The target is a RusA family crossover junction endodeoxyribonuclease.

Target sequence: MTARIEFSVRLVAGKQRHRLDRRHARMYTPDETLRAERAIAAACREAMAEAGIQPLPFGPHEPVILTVDAYRPLPESRPKSVRSEPDTYKPDADNEAKLVMDALNGLVWADDAQVVDLHVVKHPRVRGQAERMDISIAPGWSGRKDETEEM

Starting minibinder sequence: MSKEETIRRFKNGLKLIFQMFKNGEIDEDEADTLLSDKMERFLEKLGLTEEEVAEAYVEMALKELGDSKEAVRIMMRELEEFLEWWRRKMARR

A model of the two together, with the target as the first chain:
Amino acid sequence: MTARIEFSVRLVAGKQRHRLDRRHARMYTPDETLRAERAIAAACREAMAEAGIQPLPFGPHEPVILTVDAYRPLPESRPKSVRSEPDTYKPDADNEAKLVMDALNGLVWADDAQVVDLHVVKHPRVRGQAERMDISIAPGWSGRKDETEEM
Amino acid sequence: MSKEETIRRFKNGLKLIFQMFKNGEIDEDEADTLLSDKMERFLEKLGLTEEEVAEAYVEMALKELGDSKEAVRIMMRELEEFLEWWRRKMARR
């Protein structure tokens, strides 16, 4: 089987860009972003080990599909009649993707350019829903299917 | 998937988690999270019994951490706490 990797982490986070201020640059290295990247990488390594997959399962120029599904609970401040709502709040979907891609770079693939198909969904916030990101990595289309040869 | 394959996959995952913990790549809380999520999934969705989970966990903890009595004690406590939590969860169903 080609490599397929699926795992979850009990967090929803996005890559935060440092606002580079020379007076505060060193005071602004957020441990929380680093911890989130480490948690994602550790969960991925564990999932790979469970499946018997060695690091860098996608070789040079092998296409990858990355899927990130983010779930969060509805804030408790919402009226009890509200069960769910669209997640139109930070982090932005692109920042969530960047966090995941940074965490997996050098572990799953060597070059982000190999991700040819990226899906990020911020699912509705649902009352009582556990915070998590579900991450799926699958082979992309390789171009080896011969649709023009009638054999 | 056979029961034997399911247990093997479970053990493969445990092995790596214990190795990361032993090497300091993850701390106790990070290990607990990974272990708890894995045990819950294999009990709830992949058909292992509590006995199968506990046996594999103990085997792998001793194999990977056995040179550190402290590491083994920590991981055995986490197993006991998880199983107690799991039993309470099942009793509510």

All structures and binding effects described here are computed estimates, which only experiments could confirm.

The first step makes the replacements D37E, K38F and R41A in the binder's second helix. All three original residues form salt bridges: D37 with target R10, K38 with target E46 and E50, and R41 with E50. The predicted effect is negative, and the starting design is kept. The variant cannot be placed reliably on the target. Losing positive charge opposite the glutamates is a plausible cause, though the replacements cannot be judged separately.

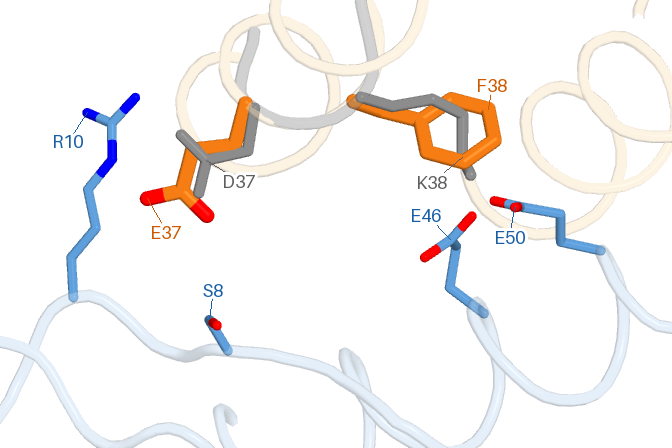
D37E and K38F are overlaid on the earlier pose, with old side chains in gray, new ones in orange, and target S8, R10, E46 and E50 in blue. Dashes in these pictures mark polar contacts in a single prediction; the text goes by what most predictions agree on, which may be fewer bonds.

Next comes R9M in the binder's first helix, where the arginine only grazes target E50 and A51. This has a negative predicted effect and is dropped. No dependable binding arrangement emerges. Methionine is long but uncharged, so the arginine may matter through its attraction to E50, even with little direct contact.

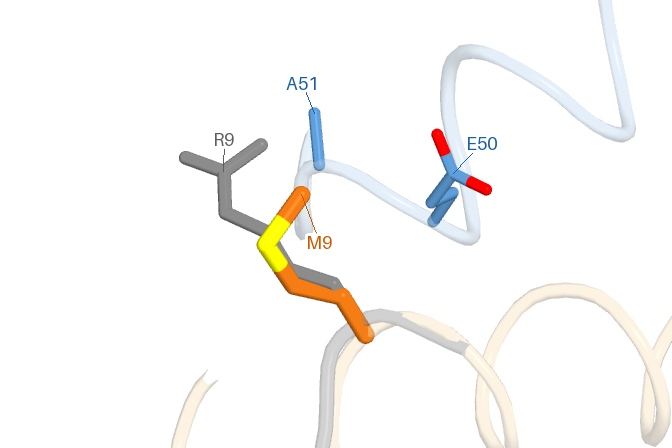
R9M is shown beside target E50 and A51.

L34R changes a leucine of the second helix that rests against target A43. The predicted effect is negative, so leucine stays. The variant's position on the target is uncertain, but an alanine surface offers nothing to compensate a buried charge, and probably suits a compact nonpolar partner better.

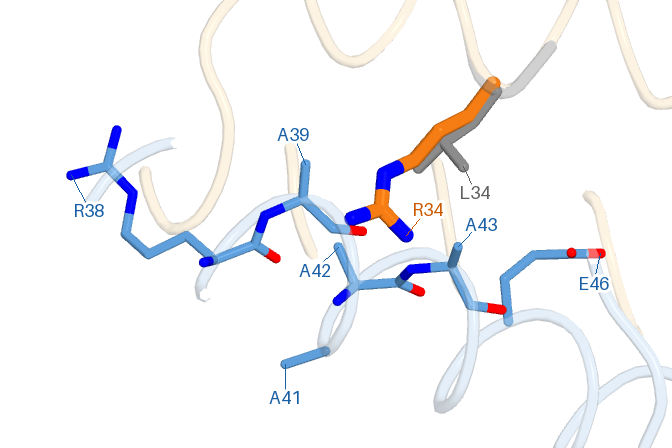
L34R is overlaid on the earlier pose, near target R38, A39, A41, A42, A43 and E46.

The following step pairs N12Q in the first helix with K38R in the second. Binder N12 lies against target E50, while K38 bridges to E46 and E50. Together they have a negative predicted effect, and neither is kept. The complex is too uncertain to assign new contacts. Both replacements preserve the chemistry while enlarging the side chain, which hints that space near these glutamates is limited.

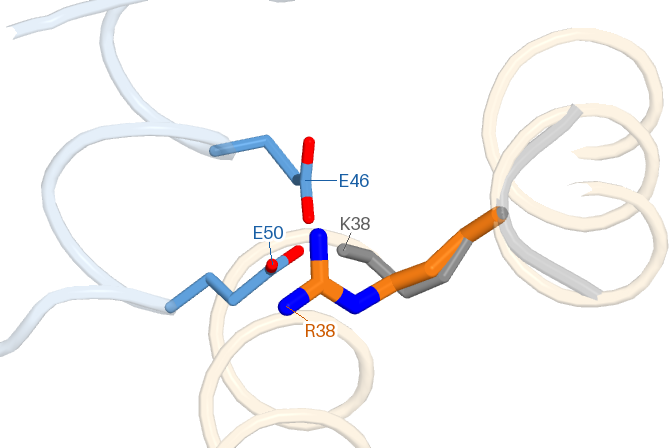
K38R is superimposed on the earlier pose beside target E46 and E50.

L16A shortens a first-helix leucine that sits against target R45, E46 and A49. The predicted effect is strongly positive, and this becomes the best design so far. The alanine only brushes the same residues, so added contact at this position does not explain the gain. The leucine may have been holding the binder and target helices apart.

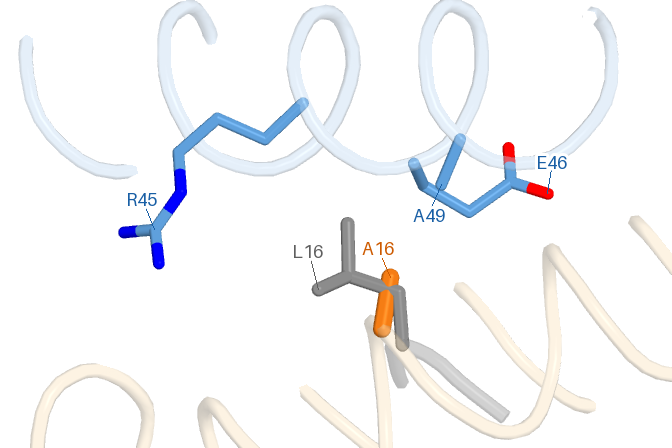
L16A is shown opposite target R45, E46 and A49.

On that background, E30W and K38S replace two charged residues of the second helix. Binder E30 forms a salt bridge with target R38, and binder K38 pairs with target E46 and E50. The predicted effect is positive, and both are carried forward. The binder shifts, with W30 lying against target R10, V12, A13 and A39, and S38 only skimming the glutamates. Binder R41 gains a salt bridge to E46, while R9 loses one to E50. The broad tryptophan surface, relief of crowding at position 38, or both could be responsible.

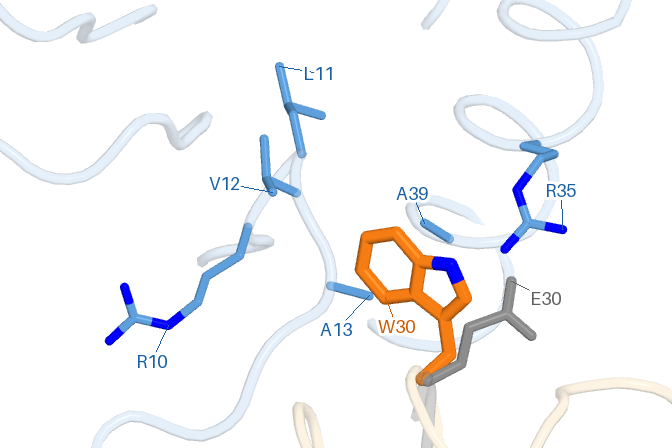
E30W is shown with the old binder overlaid on the new pose, among target R10, L11, V12, A13, R35 and A39.

F42Y adds a hydroxyl to a second-helix ring that leans on target E50. The predicted effect is neutral, leaving the best design so far unchanged. Tyrosine keeps the contact, and binder W30 picks up another with target R35. The ring that the two residues share seems to be enough here.

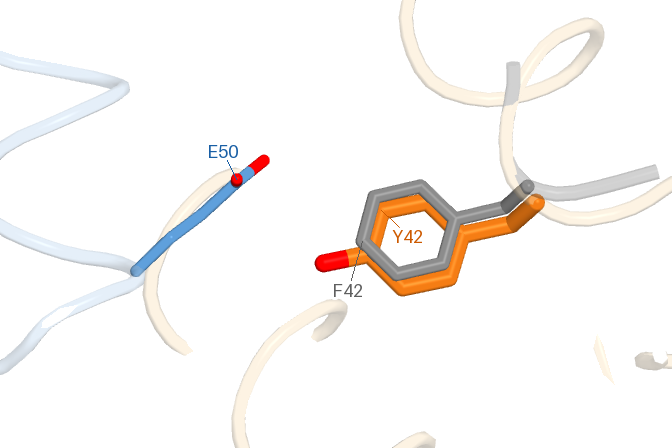
F42Y is shown next to target E50.

F42Y is then combined with K22R in the first helix. Binder F42 touches target E50, whereas K22 has no consistent partner. In the prediction the effect is again neutral, and neither is adopted. Y42 still meets E50 and R22 finds no lasting contact, as might be expected of a conservative replacement outside the interface.

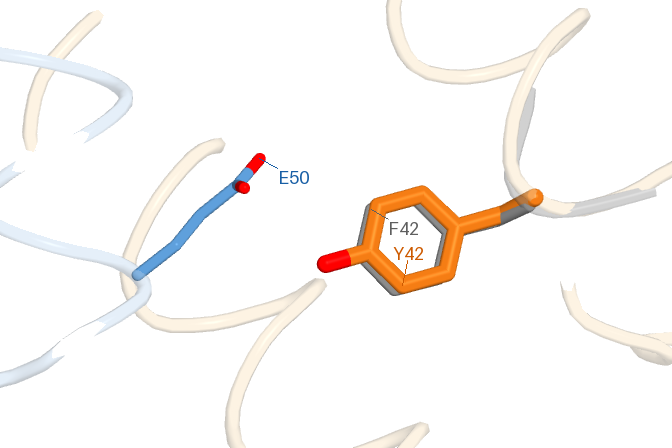
F42Y, from the paired variant, is shown with target E50.

D29S and E40M each remove a negative charge from the second helix. Binder D29 lightly touches target A13, and E40 makes no stable contact. The pair has a neutral predicted effect and is set aside. S29 loses that light touch, M40 just reaches target R10, and binder W30 adds contact with target V9. Both replaced positions appear peripheral in this arrangement.

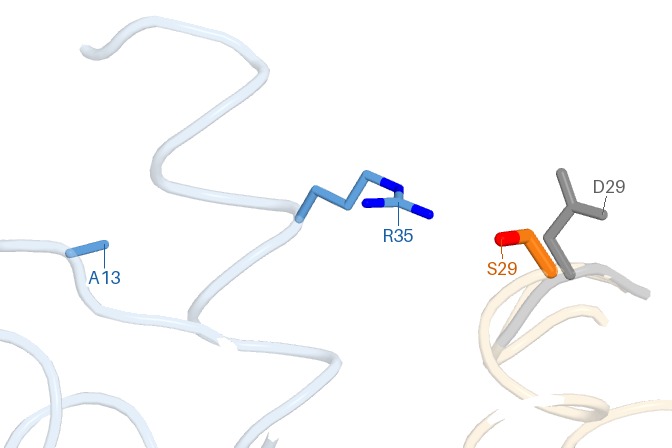
D29S is shown near target A13 and R35.

The next step combines R9H in the first helix, D27E in the connecting loop and E40L in the second helix. Binder R9 now rests on target E50, D27 forms a salt bridge with target R35, and E40 has no regular partner. The predicted effect is strongly negative, and all three are discarded. The binder moves and H9 scarcely reaches E50, while E27 retains the bridge and L40 stays unengaged. Suspicion falls on the shorter, mostly neutral histidine, in keeping with R9M, although this step does not isolate it.

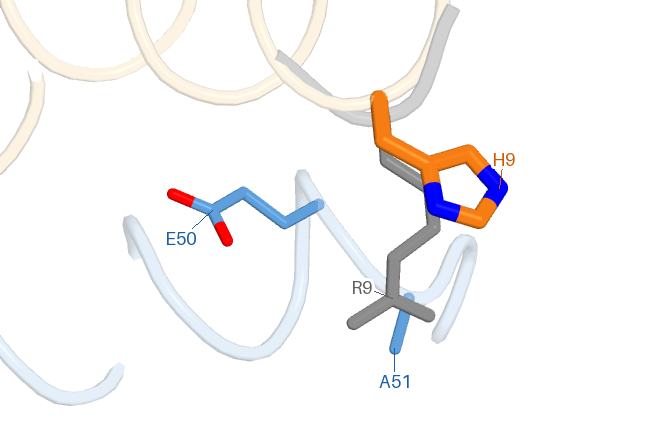
R9H is shown alongside target E50 and A51.

W30L, S36E and D37W all alter the second helix. Binder W30 covers target R10, V12, A13 and A39, S36 has no persistent contact, and D37 lies against target R10 in a salt bridge. With a positive predicted effect, this variant becomes the best design so far. The binder resettles with L30 against target R38 and A39, and W37 against target V9 and R10, while E36 remains unengaged. Binder T33 loses contact with R10, and E40 takes over the salt bridge. R10 thus has both an aromatic neighbor and an acidic partner, which may explain the gain, though no single replacement can be credited.

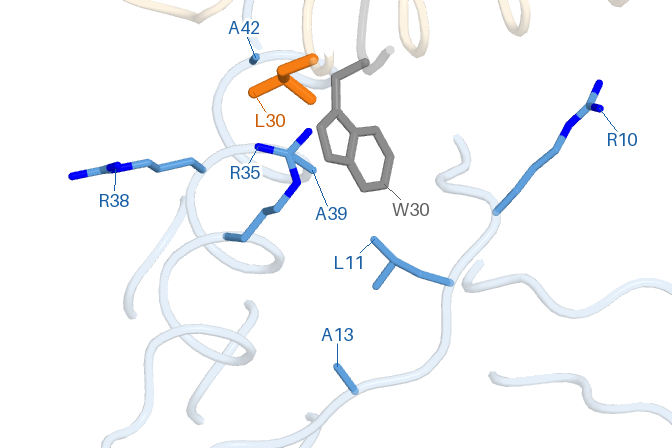
W30L is shown among target R10, L11, A13, R35, R38, A39 and A42.

R8D and R9E reverse two charges on the first helix. Binder R8 has no regular contact, but R9 lies along target E50 and hydrogen bonds to its backbone. A large negative effect is predicted, and both arginines are retained. The variant finds no well-defined placement. Repulsion between the new carboxylates and the acidic patch around E50 is a likely cause, and glutamate's side chain cannot donate the hydrogen bond that arginine can.

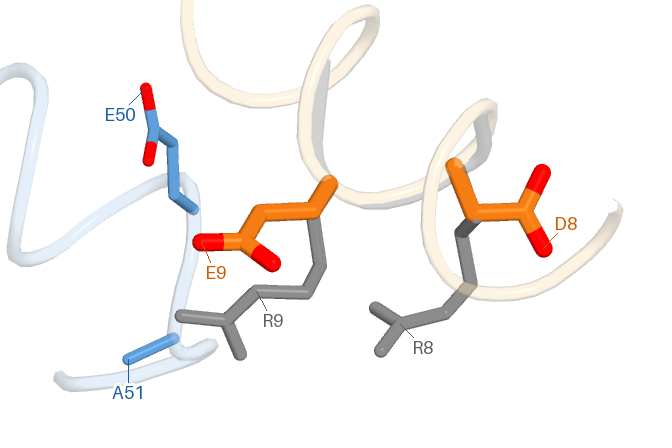
R8D and R9E are overlaid on the earlier pose near target E50 and A51.

L34F enlarges the second-helix leucine, which now sits against target A42 and A43. Its predicted effect is strongly negative, so leucine is kept. Phenylalanine touches both alanines and also target A39, but binder L30 loses contact with target R38. The rigid ring probably fits this shallow surface poorly and disturbs the neighboring packing, even as it reaches more of the target itself.

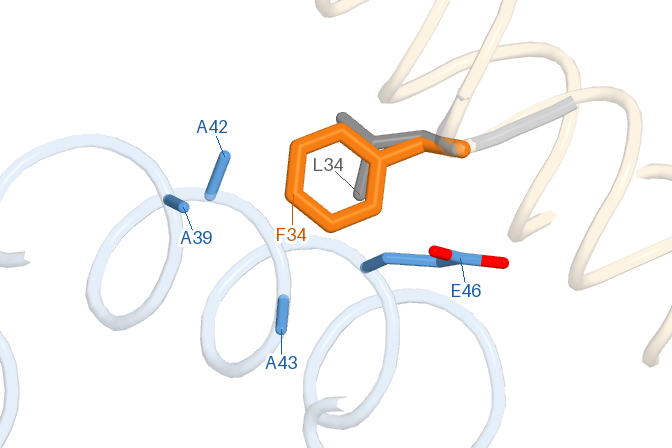
L34F is shown with the old binder overlaid on the new pose, beside target A39, A42, A43 and E46.

A16K and S38R put a long, basic side chain on each of the two helices. Binder A16 is in faint contact with target R45, E46 and A49, and S38 now hydrogen bonds to E46. The effect is predicted to be strongly negative, and the small residues stay. No reliable complex is obtained. Although positive charges look complementary to E46, the replacements restore bulk where earlier favorable steps removed it, suggesting that crowding outweighs the attraction.

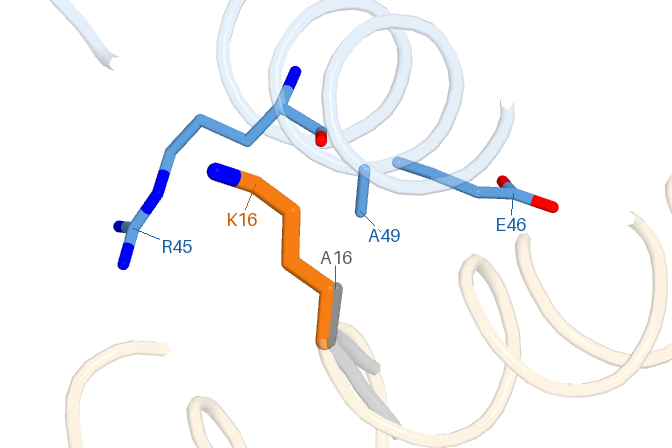
A16K is superimposed on the earlier pose opposite target R45, E46 and A49.

M20E replaces a first-helix methionine that lies across target A42 and R45. The predicted effect is large and negative, and methionine is retained. The variant's contacts cannot be assigned with confidence. Glutamate could in principle pair with R45, but the site seems to need nonpolar packing against the alanine and the arginine's hydrocarbon stem.

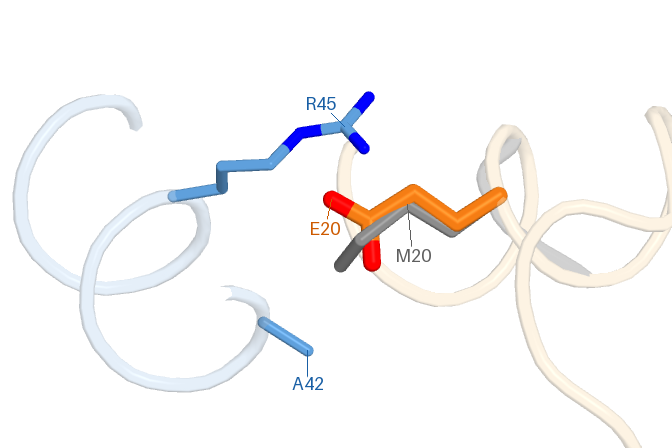
M20E is overlaid on the earlier pose beside target A42 and R45.

Another step joins G13R in the first helix with W37E in the second. Binder G13 makes glancing contact with target E46, A49 and E50, while W37 rests on target V9 and R10. Their predicted effect is strongly negative, and neither is carried forward. R13 forms salt bridges with E46 and E50, E37 forms one with R10, and binder N12 hydrogen bonds to the backbone of A49. However, binder L30 comes away from target R38, and L34 from target A42 and A43. The new polar contacts apparently fail to repay the loss of the tryptophan and the leucine packing.

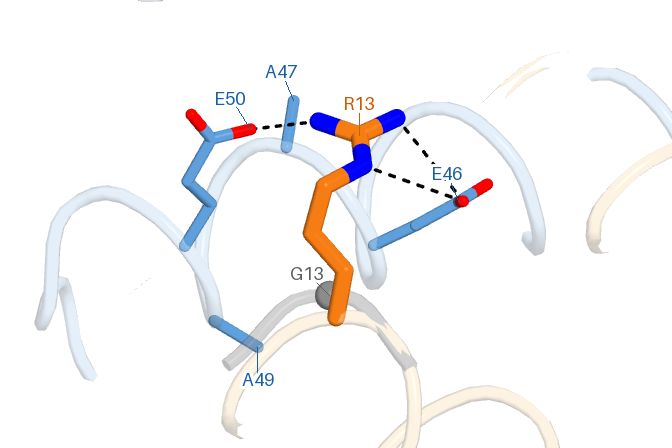
G13R is shown with target E46, A47, A49 and E50.

I17L in the first helix is tried with L34S and R41E in the second. Binder I17 presses against target E46, L34 covers target A42 and A43, and R41 bridges to target E46 and E50. The predicted effect is negative, and the variant is set aside. L17 keeps its contact, but S34 only skims A42 and E46, and E41 gives up the bridges for a faint touch on target R10. Binder W37 gains contact with target L11 and A39, and E40 settles against R10. These additions probably cannot offset the reduced packing at position 34 and the reversed charge at 41.

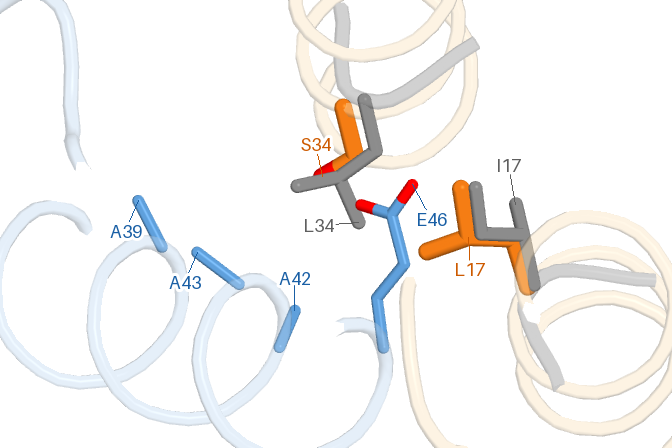
L34S and I17L are shown near target A39, A42, A43 and E46.

The best design overall carries L16A, E30L, S36E, D37W and K38S. Relative to the start, their combined predicted effect is strongly positive, and the interface is modelled with confidence.

Final sequence: MSKEETIRRFKNGLKAIFQMFKNGEIDEDLADTLLEWSMERFLEKLGLTEEEVAEAYVEMALKELGDSKEAVRIMMRELEEFLEWWRRKMARR

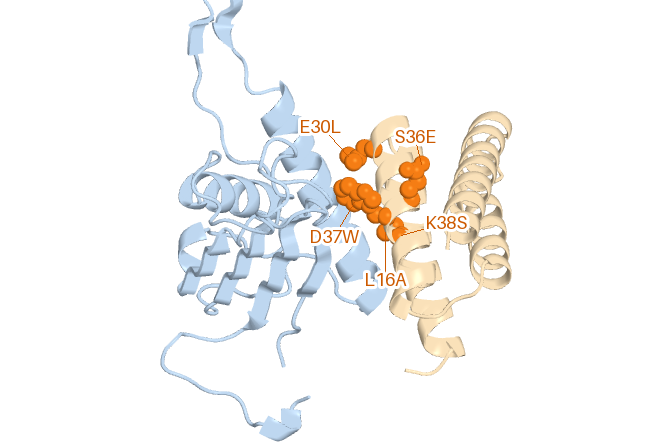
The final complex is shown with the target in pale blue, the binder in pale orange, and side chains that differ from the start as orange spheres.

The predictions favor a binder that lays nonpolar side chains of moderate size along the target's alanine-rich helix: M20 against target A42 and R45, L30 against R38 and A39, and L34 against A42 and A43. Binder I17 and F42 extend this packing to target E46 and E50, and tyrosine serves about as well at 42. Positions close to target E46 appear best kept small. The clearest case is alanine at binder position 16, while the support for G13 and S38 comes from combined replacements.

Around this core, the favored design meets the target's acidic patch with arginines at binder positions 9 and 41, and pairs its loop residues E25 and D27 with target R45 and R35, respectively. It also sets W37 against target V9 and R10, with binder E40 supplying the countercharge. The predictions disfavor losing the arginine at 9, putting a charge at 20 or 34, enlarging 34 to an aromatic ring, and adding salt bridges at the expense of close packing between the helices.